# Shaping an antibody interface with DJ1C

The target is Protein DJ-1 homolog C (DJ1C) from Arabidopsis thaliana.

Target sequence: KKVLVPIGYGTEEIEAVVLVDVLRRAGADVTVASVEQKLEVEGSSGTRLLADVLISKCADQVYDLVALPGGMPGAVRLRDCEILEKIMKRQAEDKRLYGAISMAPAITLLPWGLLTRKRTTGHPAFFGKLPTFWAVKTNIQISGELTTSRGPGTSFQFALSLAEQLF

Starting antibody Fv, numbered sequentially along each chain: VH: EVQLVQSGAEVKKPGASVKVSCKASGYTFTDYYIHWVRQAPGQGLEWIGGINPDSGYTVYRRKFQGRVTMTADTSTSTVYMELSSLRSEDTAVYYCARDYYEGMDVWGQGTLVTVSS VL: DVQVTQSPSSLSASVGDRVTITCRSSQSLVYSEGNTYLSWYLHKPGKAPQLLIYEVSNRFSGVPDRFSGSGSGTDFTLTISSLQPEDFATYYCMQYTQFPYTFGQGTKVEIK

Folding the sequences together gives this model.
């Protein structure tokens, strides 16, 4: 099972590292991709993270799961990455799994148009930006091929849910 | 068994209000949305609005805005629809239906509301 | 608002006939994720409506395989391959892509 975890400047370290660690322990082939111009990126709390590849190497790959960590400005960096947007739209169109935690549902997925009729949760501070009728306050929310979660405190639950859906 | 059971038929005068209940059972109440749909005599189906029972947020068709209120009581797994300032053209069978994963997959039995002088 | 229009408004058919009902939306129902939220319902007087098809072509659990849905964009079709006595009813399509949800006018299928 192939998994993509993109990261950028200001990515939330707990969310990214828990995703990678849990999914690799579950047996997934996880690629950590930088959306920046270099492999080393600084997370939202100052931790230096080293990606496996630049996102440009992922443009034509097919993933069983693409999972987005949050963080500010990390979620914005992901939103503004055109290559990642194309990967995610293709993921959704092909009904392949994708996930977003914390700020990523509201900041990254919503502008891409990927929340239509999706029962979605997200970071409490950004809950009001989610589509009002559809938004929920659950810790983990599965809505078809999309899984969303609230933040660092739900990172393990989020990653375990994705692992269960993959296997 | 998943069920939506509605309150009984009502006869009302113009200008009055009616409140119809829809009790859900057999599933986790807050995992689905509840919508209300009516059918006036000789007419097709008309969507009125819906409620997210988890959050309490509602959406109403514009023609009913200001006259309809939907509420949810999670302790009894019941949704209510109240329609005020009733007119003769509000005479219809009113249905509740749960919605989300597979569209409106389970419907209540319907409640006839008759508005007459 | 998205309007949906059904054709025909009524038809007469015999048991065993193939029946086709069309539904046309005023705008495309295709979204960026590729899902199309168009459903079909069967409605008999005195009964609640029954879901037949969701997301254009997915048969709801327990619905006989003689019912099928197809279409894309703005044009959608419900087909009953061999009409049975219990299929005489009024059929509605509905778009549930965006609020307000909107139903077609209905198609009454009557015994010939």
């Amino acid at each position: 099972k192939k998994v993509l975890v993109p990261i950028g400047y200001g990515t939330e370290e707990i969310e990214a590292v828990v995703l990678v660690d849990v999914l690799r322990r579950a047996g997934a082939d996880v690629t950590v991709a930088s959306v920046e111009q270099k492999l080393e990126v600084e997370g939202s709390s100052g931790t230096r993270l080293l990606a496996d590849v630049l996102i440009s190497k992922c443009a034509d790959q097919v993933y069983d799961l693409v999972a987005l960590p949050g963080g500010m400005p990390g979620a914005v960096r992901l939103r503004d990455c055109e290559i990642l947007e194309k990967i995610m739209k293709r993921q959704a169109e092909d009904k392949r799994l994708y996930g977003a935690i914390s700020m990523a549902p509201a900041i990254t997925l919503l502008p891409w148009g990927l929340l239509t009729r999706k029962r979605t949760t997200g970071h409490p501070a950004f809950f009001g930006k989610l589509p009002t009728f559809w938004a929920v306050k659950t810790n983990i929310q599965i809505s078809g091929e999309l899984t969303t979660s609230r933040g660092p405190g739900t990172s393990f639950q989020f990653a375990l849910s994705l692992a269960e859906q993959l296997f | 068994e998943v069920q939506l059971v509605q309150s009984g038929a009502e006869v009302k005068k113009p200008g009055a209000s009616v409140k119809v209940s829809c009790k859900a059972s057999g599933y986790t109440f807050t995992d689905y949305y509840i919508h209300w749909v009516r059918q006036a005599p000789g007419q097709g189906l008309e969507w009125i609005g819906g409620i997210n029972p988890d959050s309490g947020y509602t959406v109403y068709r514009r023609k009913f805005q200001g006259r309809v209120t939907m509420t949810a009581d999670t302790s009894t797994s019941t949704v209510y629809m109240e329609l005020s300032s009733l007119r003769s053209e509000d005479t219809a069978v009113y249905y509740c239906a749960r919605d989300y994963y597979e569209g409106m997959d389970v419907w209540g039995q319907g409640t006839l509301v008759t508005v007459s002088s | 608002d998205v309007q949906v229009t059904q054709s025909p408004s009524s038809l007469s058919a015999s048991v065993g006939d193939r029946v086709t009902i069309t539904c046309r939306s005023s705008q495309s129902l295709v979204y960026s994720e590729g899902n199309t939220y168009l459903s079909w319902y069967l409605h008999k007087p005195g009964k609640a409506p029954q879901l037949l098809i969701y997301e254009v072509s997915n048969r709801f659990s327990g619905v006989p395989d003689r019912f099928s849905g197809s279409g894309s964009g703005t044009d959608f079709t419900l087909t009953i391959s061999s009409l049975q006595p219990e299929d005489f009813a009024t059929y509605y399509c509905m778009q549930y892509t965006q609020f307000p949800y909107t139903f077609g006018q209905g198609t009454k299928v009557e015994i010939k």

All structures and effects on binding described here are computed predictions, not measurements.

## The heavy CDR2 region and light CDR1

What does heavy Ser55→Thr do to the starting design, the first reference?

Predicted affinity is about the same, so the reference stays. Serine has no stable contact with the target, and threonine, one methyl group larger, only grazes target Ala135. Contacts appear elsewhere, including a salt bridge from heavy Asp31 to target Arg119, without lifting the rank.

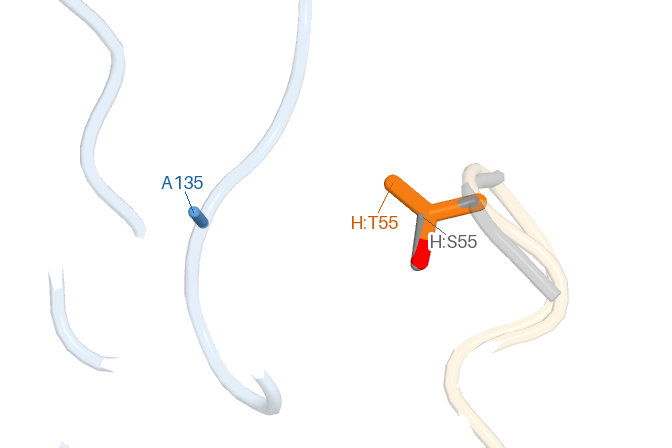
Heavy Ser55→Thr beside target Ala135, with the old side chain gray, the new one orange and the target blue. Here and below, any dashes link polar atoms that lie close in one sampled model; the text goes by what most predictions agree on, which may be fewer bonds.

How does heavy Tyr57→Asn + light Tyr31→Asp compare?

It is predicted to bind far more tightly and becomes the reference. Heavy Asn57 rests against target Thr132, as tyrosine does, and adds a hydrogen bond to its backbone. Light Asp31 settles against target Thr116, which tyrosine only brushes. Nearby, light Glu33 gains contacts with target Ala92 and Tyr98, although light Glu55 loses its salt bridge to target Lys95. Short polar side chains may let both loops seat better, but this trial cannot divide the credit.

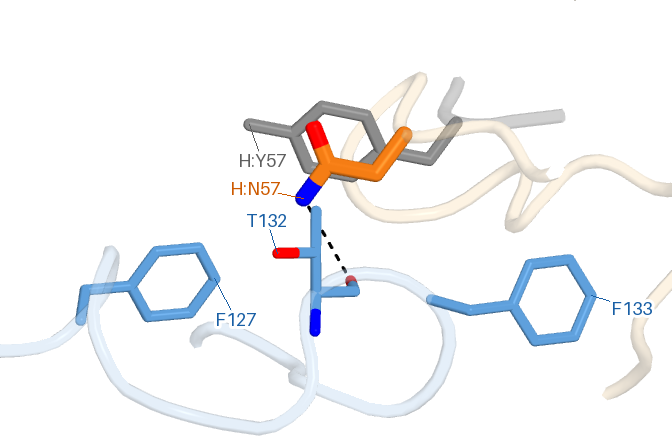
Heavy Tyr57→Asn with target Phe127, Thr132 and Phe133.

What follows from light Glu33→Ser?

The rank hardly moves, and the swap is dropped. Glutamate lies against target Ala92 and Leu114, hydrogen-bonds to Tyr98 and forms a salt bridge with Lys118, whereas serine merely skims this patch. The glutamate's bonds may bring little net gain, perhaps because a charged group must shed water to make them.

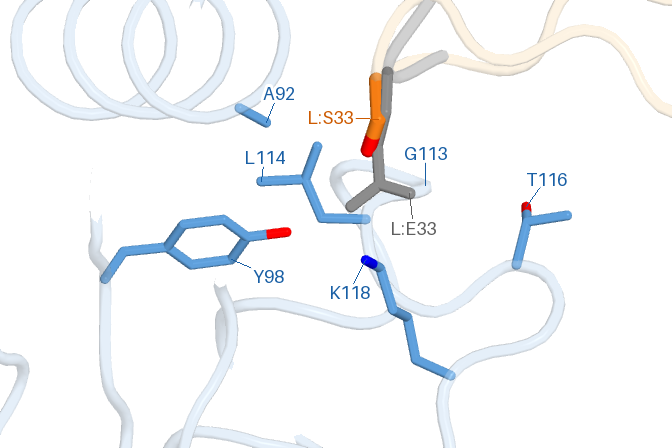
Light Glu33→Ser near target Ala92, Tyr98, Leu114 and Lys118.

Does heavy Ile51→Leu make a difference?

It probably ranks lower, so isoleucine stays. Both isomers make only glancing contact with target Phe133, which leaves the result unexplained. Hydrogen bonds lost elsewhere, including that from light Asn35 to target Lys95, suggest an indirect effect.

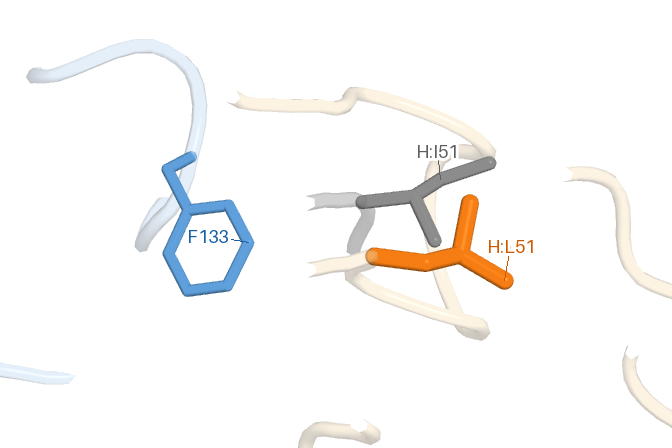
Heavy Ile51→Leu beside target Phe133.

## Light CDR1 with heavy CDR2 and the CDR3 loops

Where does heavy Ser55→Thr + heavy Met104→Phe + light Glu33→Thr rank?

It ranks about level with the reference and is not kept. Light Thr33 leans on target Leu114 and Lys118 without glutamate's polar bonds. Heavy position 55 stays at the fringe, and neither side chain at heavy 104 steadily reaches the target. Elsewhere, heavy Asp99 loses its salt bridge to target Arg117 while heavy Tyr100 gains a hydrogen bond to target Gln141, so gains and losses may cancel.

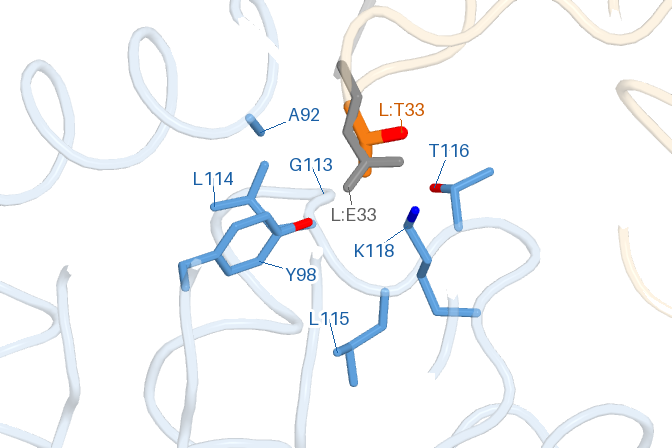
Light Glu33→Thr among target Ala92, Tyr98, Leu114 and Lys118.

What about heavy Ser55→Thr + light Ser32→Asn + light Glu33→Thr + light Thr97→Ile?

Predicted affinity rises, and all four swaps enter the reference. Light Asn32 keeps serine's contact with target Gly113 and adds a hydrogen bond to the backbone of target Trp112. Heavy Thr55 now meets target Lys137. Light Thr33 retains contact with target Ala92 and Leu114 but gives up glutamate's polar bonds, and light position 97 still only grazes target Thr116.

Both swaps to threonine also appear in the previous, neutral trial. That makes asparagine's longer reach a plausible contributor, though no variant isolates it.

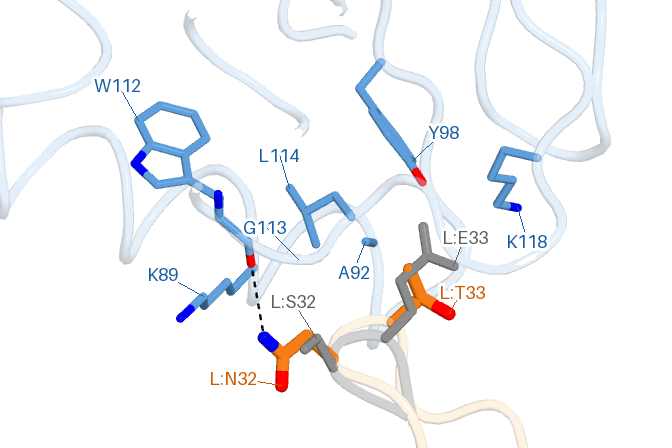
Light Glu33→Thr + light Ser32→Asn facing target Ala92, Trp112, Gly113 and Leu114.

How does heavy Asn57→Tyr + light Asn32→Ser + light Asn35→Asp fare?

This design is predicted to bind more weakly and is set aside. Heavy Tyr57 lies against target Thr132 and Phe133 but lacks asparagine's bond to the backbone. Light Ser32 bonds to the backbone of target Gly113 instead of Trp112. Light Asp35 replaces a hydrogen bond to target Lys95 with salt bridges to Lys95 and Lys118. The new charge pairs apparently do not compensate for the other changes.

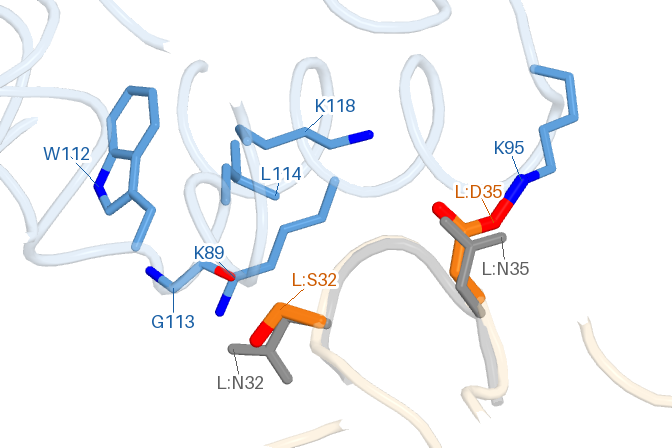
Light Asn32→Ser + light Asn35→Asp with target Lys95, Trp112, Gly113 and Lys118.

What happens with heavy Tyr101→Thr + light Asn32→Ser + light Asn35→Asp?

Predicted affinity falls, and the reference holds. Heavy position 101 loses its faint contact with target Arg119, and neighboring heavy Tyr100 loses contacts with target Arg117, Arg119 and Trp134. Light Asp35 again pairs with target Lys95. The two light swaps shared with the previous trial come under suspicion. Here, however, light Ser32 bonds to the backbones of both target Trp112 and Gly113, so a missing Trp112 bond cannot explain both results.

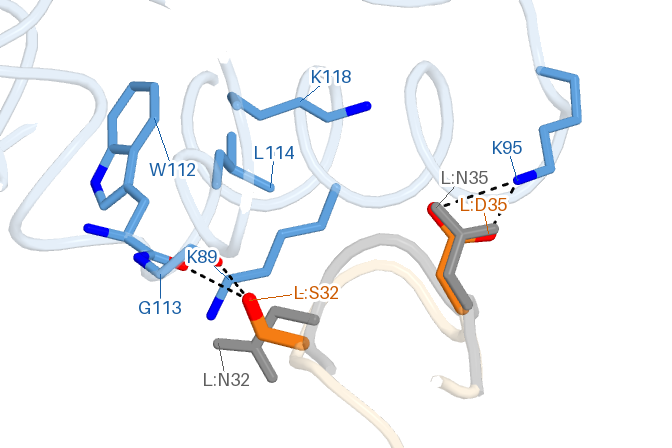
Light Asn32→Ser + light Asn35→Asp near target Lys95, Trp112 and Gly113.

## Heavy CDR2 at target Thr132 and Phe133

What is the effect of heavy Asn57→Gln?

Predicted binding is essentially unchanged, and asparagine stays. Glutamine, one carbon longer, still sits against target Thr132 but loses the hydrogen bond to its backbone. That bond therefore seems dispensable, although new contacts from heavy Tyr101 to target Ser143 and Gly144 could mask its loss.

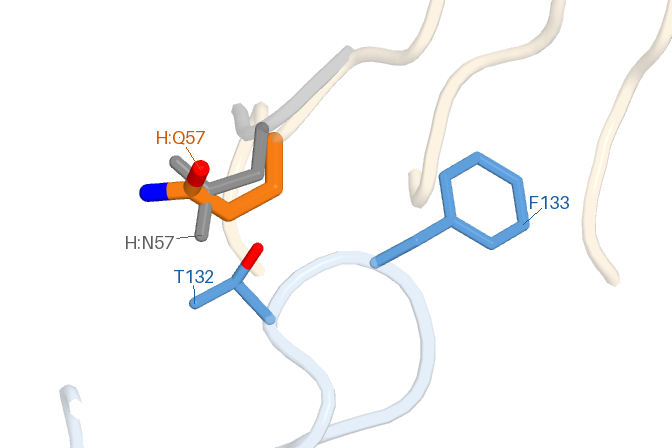
Heavy Asn57→Gln beside target Thr132 and Phe133.

Does heavy Val59→Ile shift the ranking?

Not appreciably, so valine remains. Both branched hydrophobic side chains press against the ring of target Phe133, and the extra carbon seems to add little.

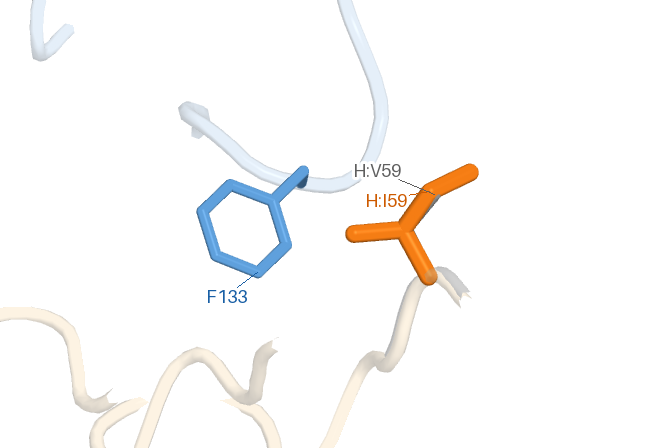
Heavy Val59→Ile next to target Phe133.

## Heavy CDR3 and the surrounding loops

What does heavy Tyr101→Pro bring?

The design ranks about the same and is not adopted. Tyrosine only brushes target Arg119, while proline's backbone accepts a hydrogen bond from target Arg117. Heavy Tyr100 loses its own bonds to that arginine, so this looks like an even exchange.

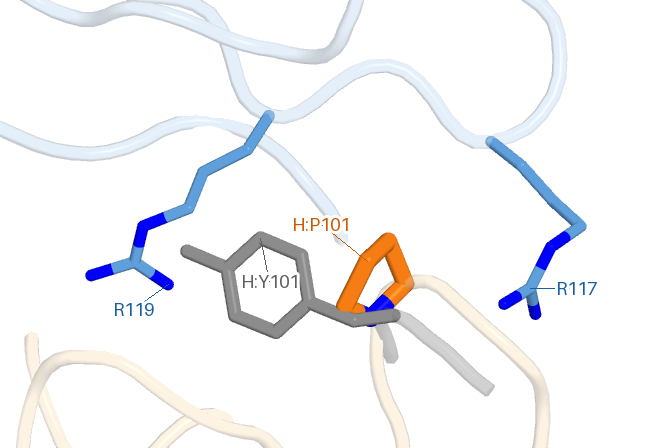
Heavy Tyr101→Pro with target Arg117 and Arg119.

How does heavy Thr30→Asp + heavy Tyr101→Pro + heavy Val106→Tyr compare?

It ranks higher and becomes the reference. Heavy Asp30 keeps threonine's backbone hydrogen bond to target Arg119, heavy Pro101 again bonds to target Arg117, and heavy position 106 has no lasting target contact with either side chain. These contacts do not explain the gain. Since proline alone is neutral, the other swaps or the combination probably matter, perhaps through attraction between aspartate and this basic patch, or through better loop support.

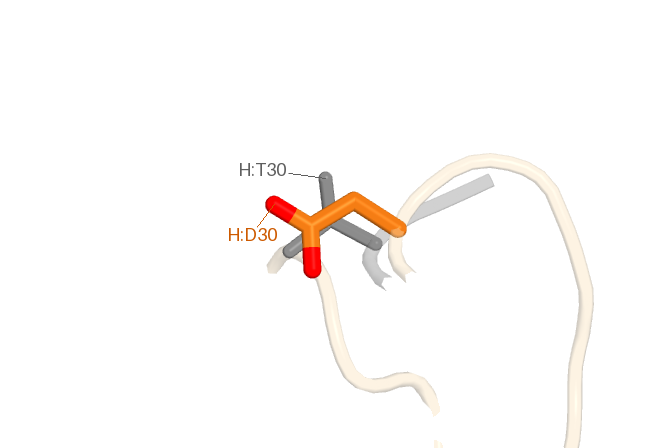
Heavy Thr30→Asp, with no target residue near enough to draw.

What results from heavy Pro101→Gln + light Asp31→Ser + light Phe99→Met?

Binding is predicted to be weaker, and none of the swaps is kept. Heavy Gln101 loses proline's backbone bond to target Arg117, although heavy Tyr100 regains one. Light Ser31 still meets target Thr116, and light Met99 still contacts target Phe133 and Trp134. Elsewhere, heavy Asp31 loses its salt bridge to target Arg119. A more flexible loop, a lost charge or a poorer match to the target's aromatic rings could each contribute.

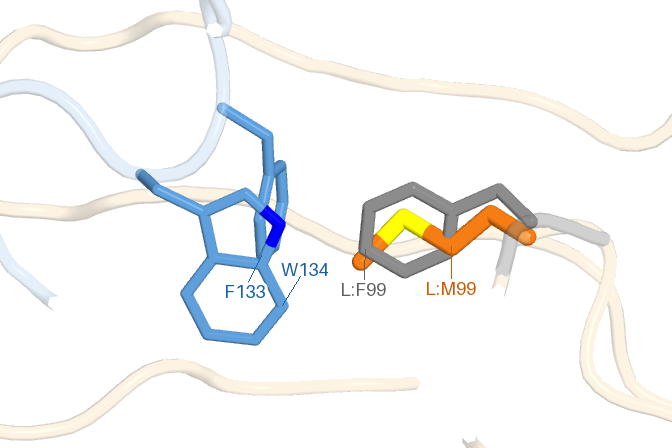
Light Phe99→Met beside target Phe133 and Trp134.

Where does heavy Val59→Ile + heavy Met104→Phe + light Asn35→Asp land?

Predicted affinity holds roughly steady, leaving the reference in place. Heavy Ile59 meets target Phe133 as valine does, and heavy position 104 still makes no stable contact. Light Asp35 turns the hydrogen bond with target Lys95 into a salt bridge. Its tolerance here suggests that the earlier declines involving it owe more to light Asn32→Ser or the accompanying heavy swaps.

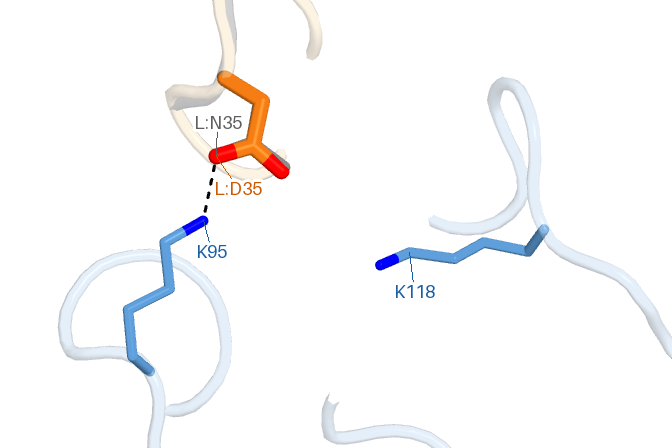
Light Asn35→Asp with target Lys95 and Lys118.

## The whole interface

The best design ranks far higher than the start, and its interface is confidently predicted. It carries heavy Thr30→Asp + Ser55→Thr + Tyr57→Asn + Tyr101→Pro + Val106→Tyr, and light Tyr31→Asp + Ser32→Asn + Glu33→Thr + Thr97→Ile.

Final sequence: VH: EVQLVQSGAEVKKPGASVKVSCKASGYTFDDYYIHWVRQAPGQGLEWIGGINPDTGNTVYRRKFQGRVTMTADTSTSTVYMELSSLRSEDTAVYYCARDYPEGMDYWGQGTLVTVSS VL: DVQVTQSPSSLSASVGDRVTITCRSSQSLVDNTGNTYLSWYLHKPGKAPQLLIYEVSNRFSGVPDRFSGSGSGTDFTLTISSLQPEDFATYYCMQYIQFPYTFGQGTKVEIK

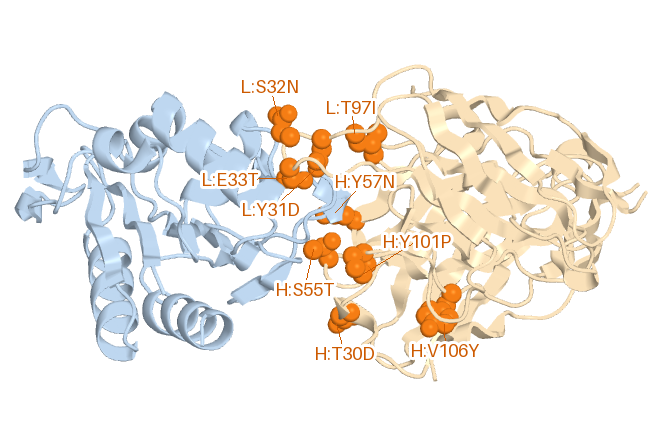
The final complex, with the target pale blue, the binder pale orange and side chains that differ from the start as orange spheres.

The predictions favor a binder that covers target Phe133 and Trp134 with aromatic and hydrophobic side chains, here heavy Tyr33, His35 and Val59 and light Phe99. Target Arg117 and Arg119 are met by acids at heavy 99 and 31 and by tyrosines at heavy 33 and 100 and light 37, 96 and 101. Most of these positions are never varied, so their roles rest on modelled contacts.

Around this core, the predictions favor compact polar side chains: an amide at heavy 57 against target Thr132, aspartate at light 31 against target Thr116, and asparagine at light 32 beside the target backbone. Heavy Pro101 is favored in company with heavy Asp30 and Tyr106. Light 33 tolerates smaller polar residues, and extra salt bridges from light 35 show no predicted benefit. The changes to avoid are restoring the tyrosines at heavy 57 and light 31, returning light 32 to serine alongside light Asp35, replacing heavy Pro101, light Asp31 and light Phe99 together, and probably placing leucine at heavy 51.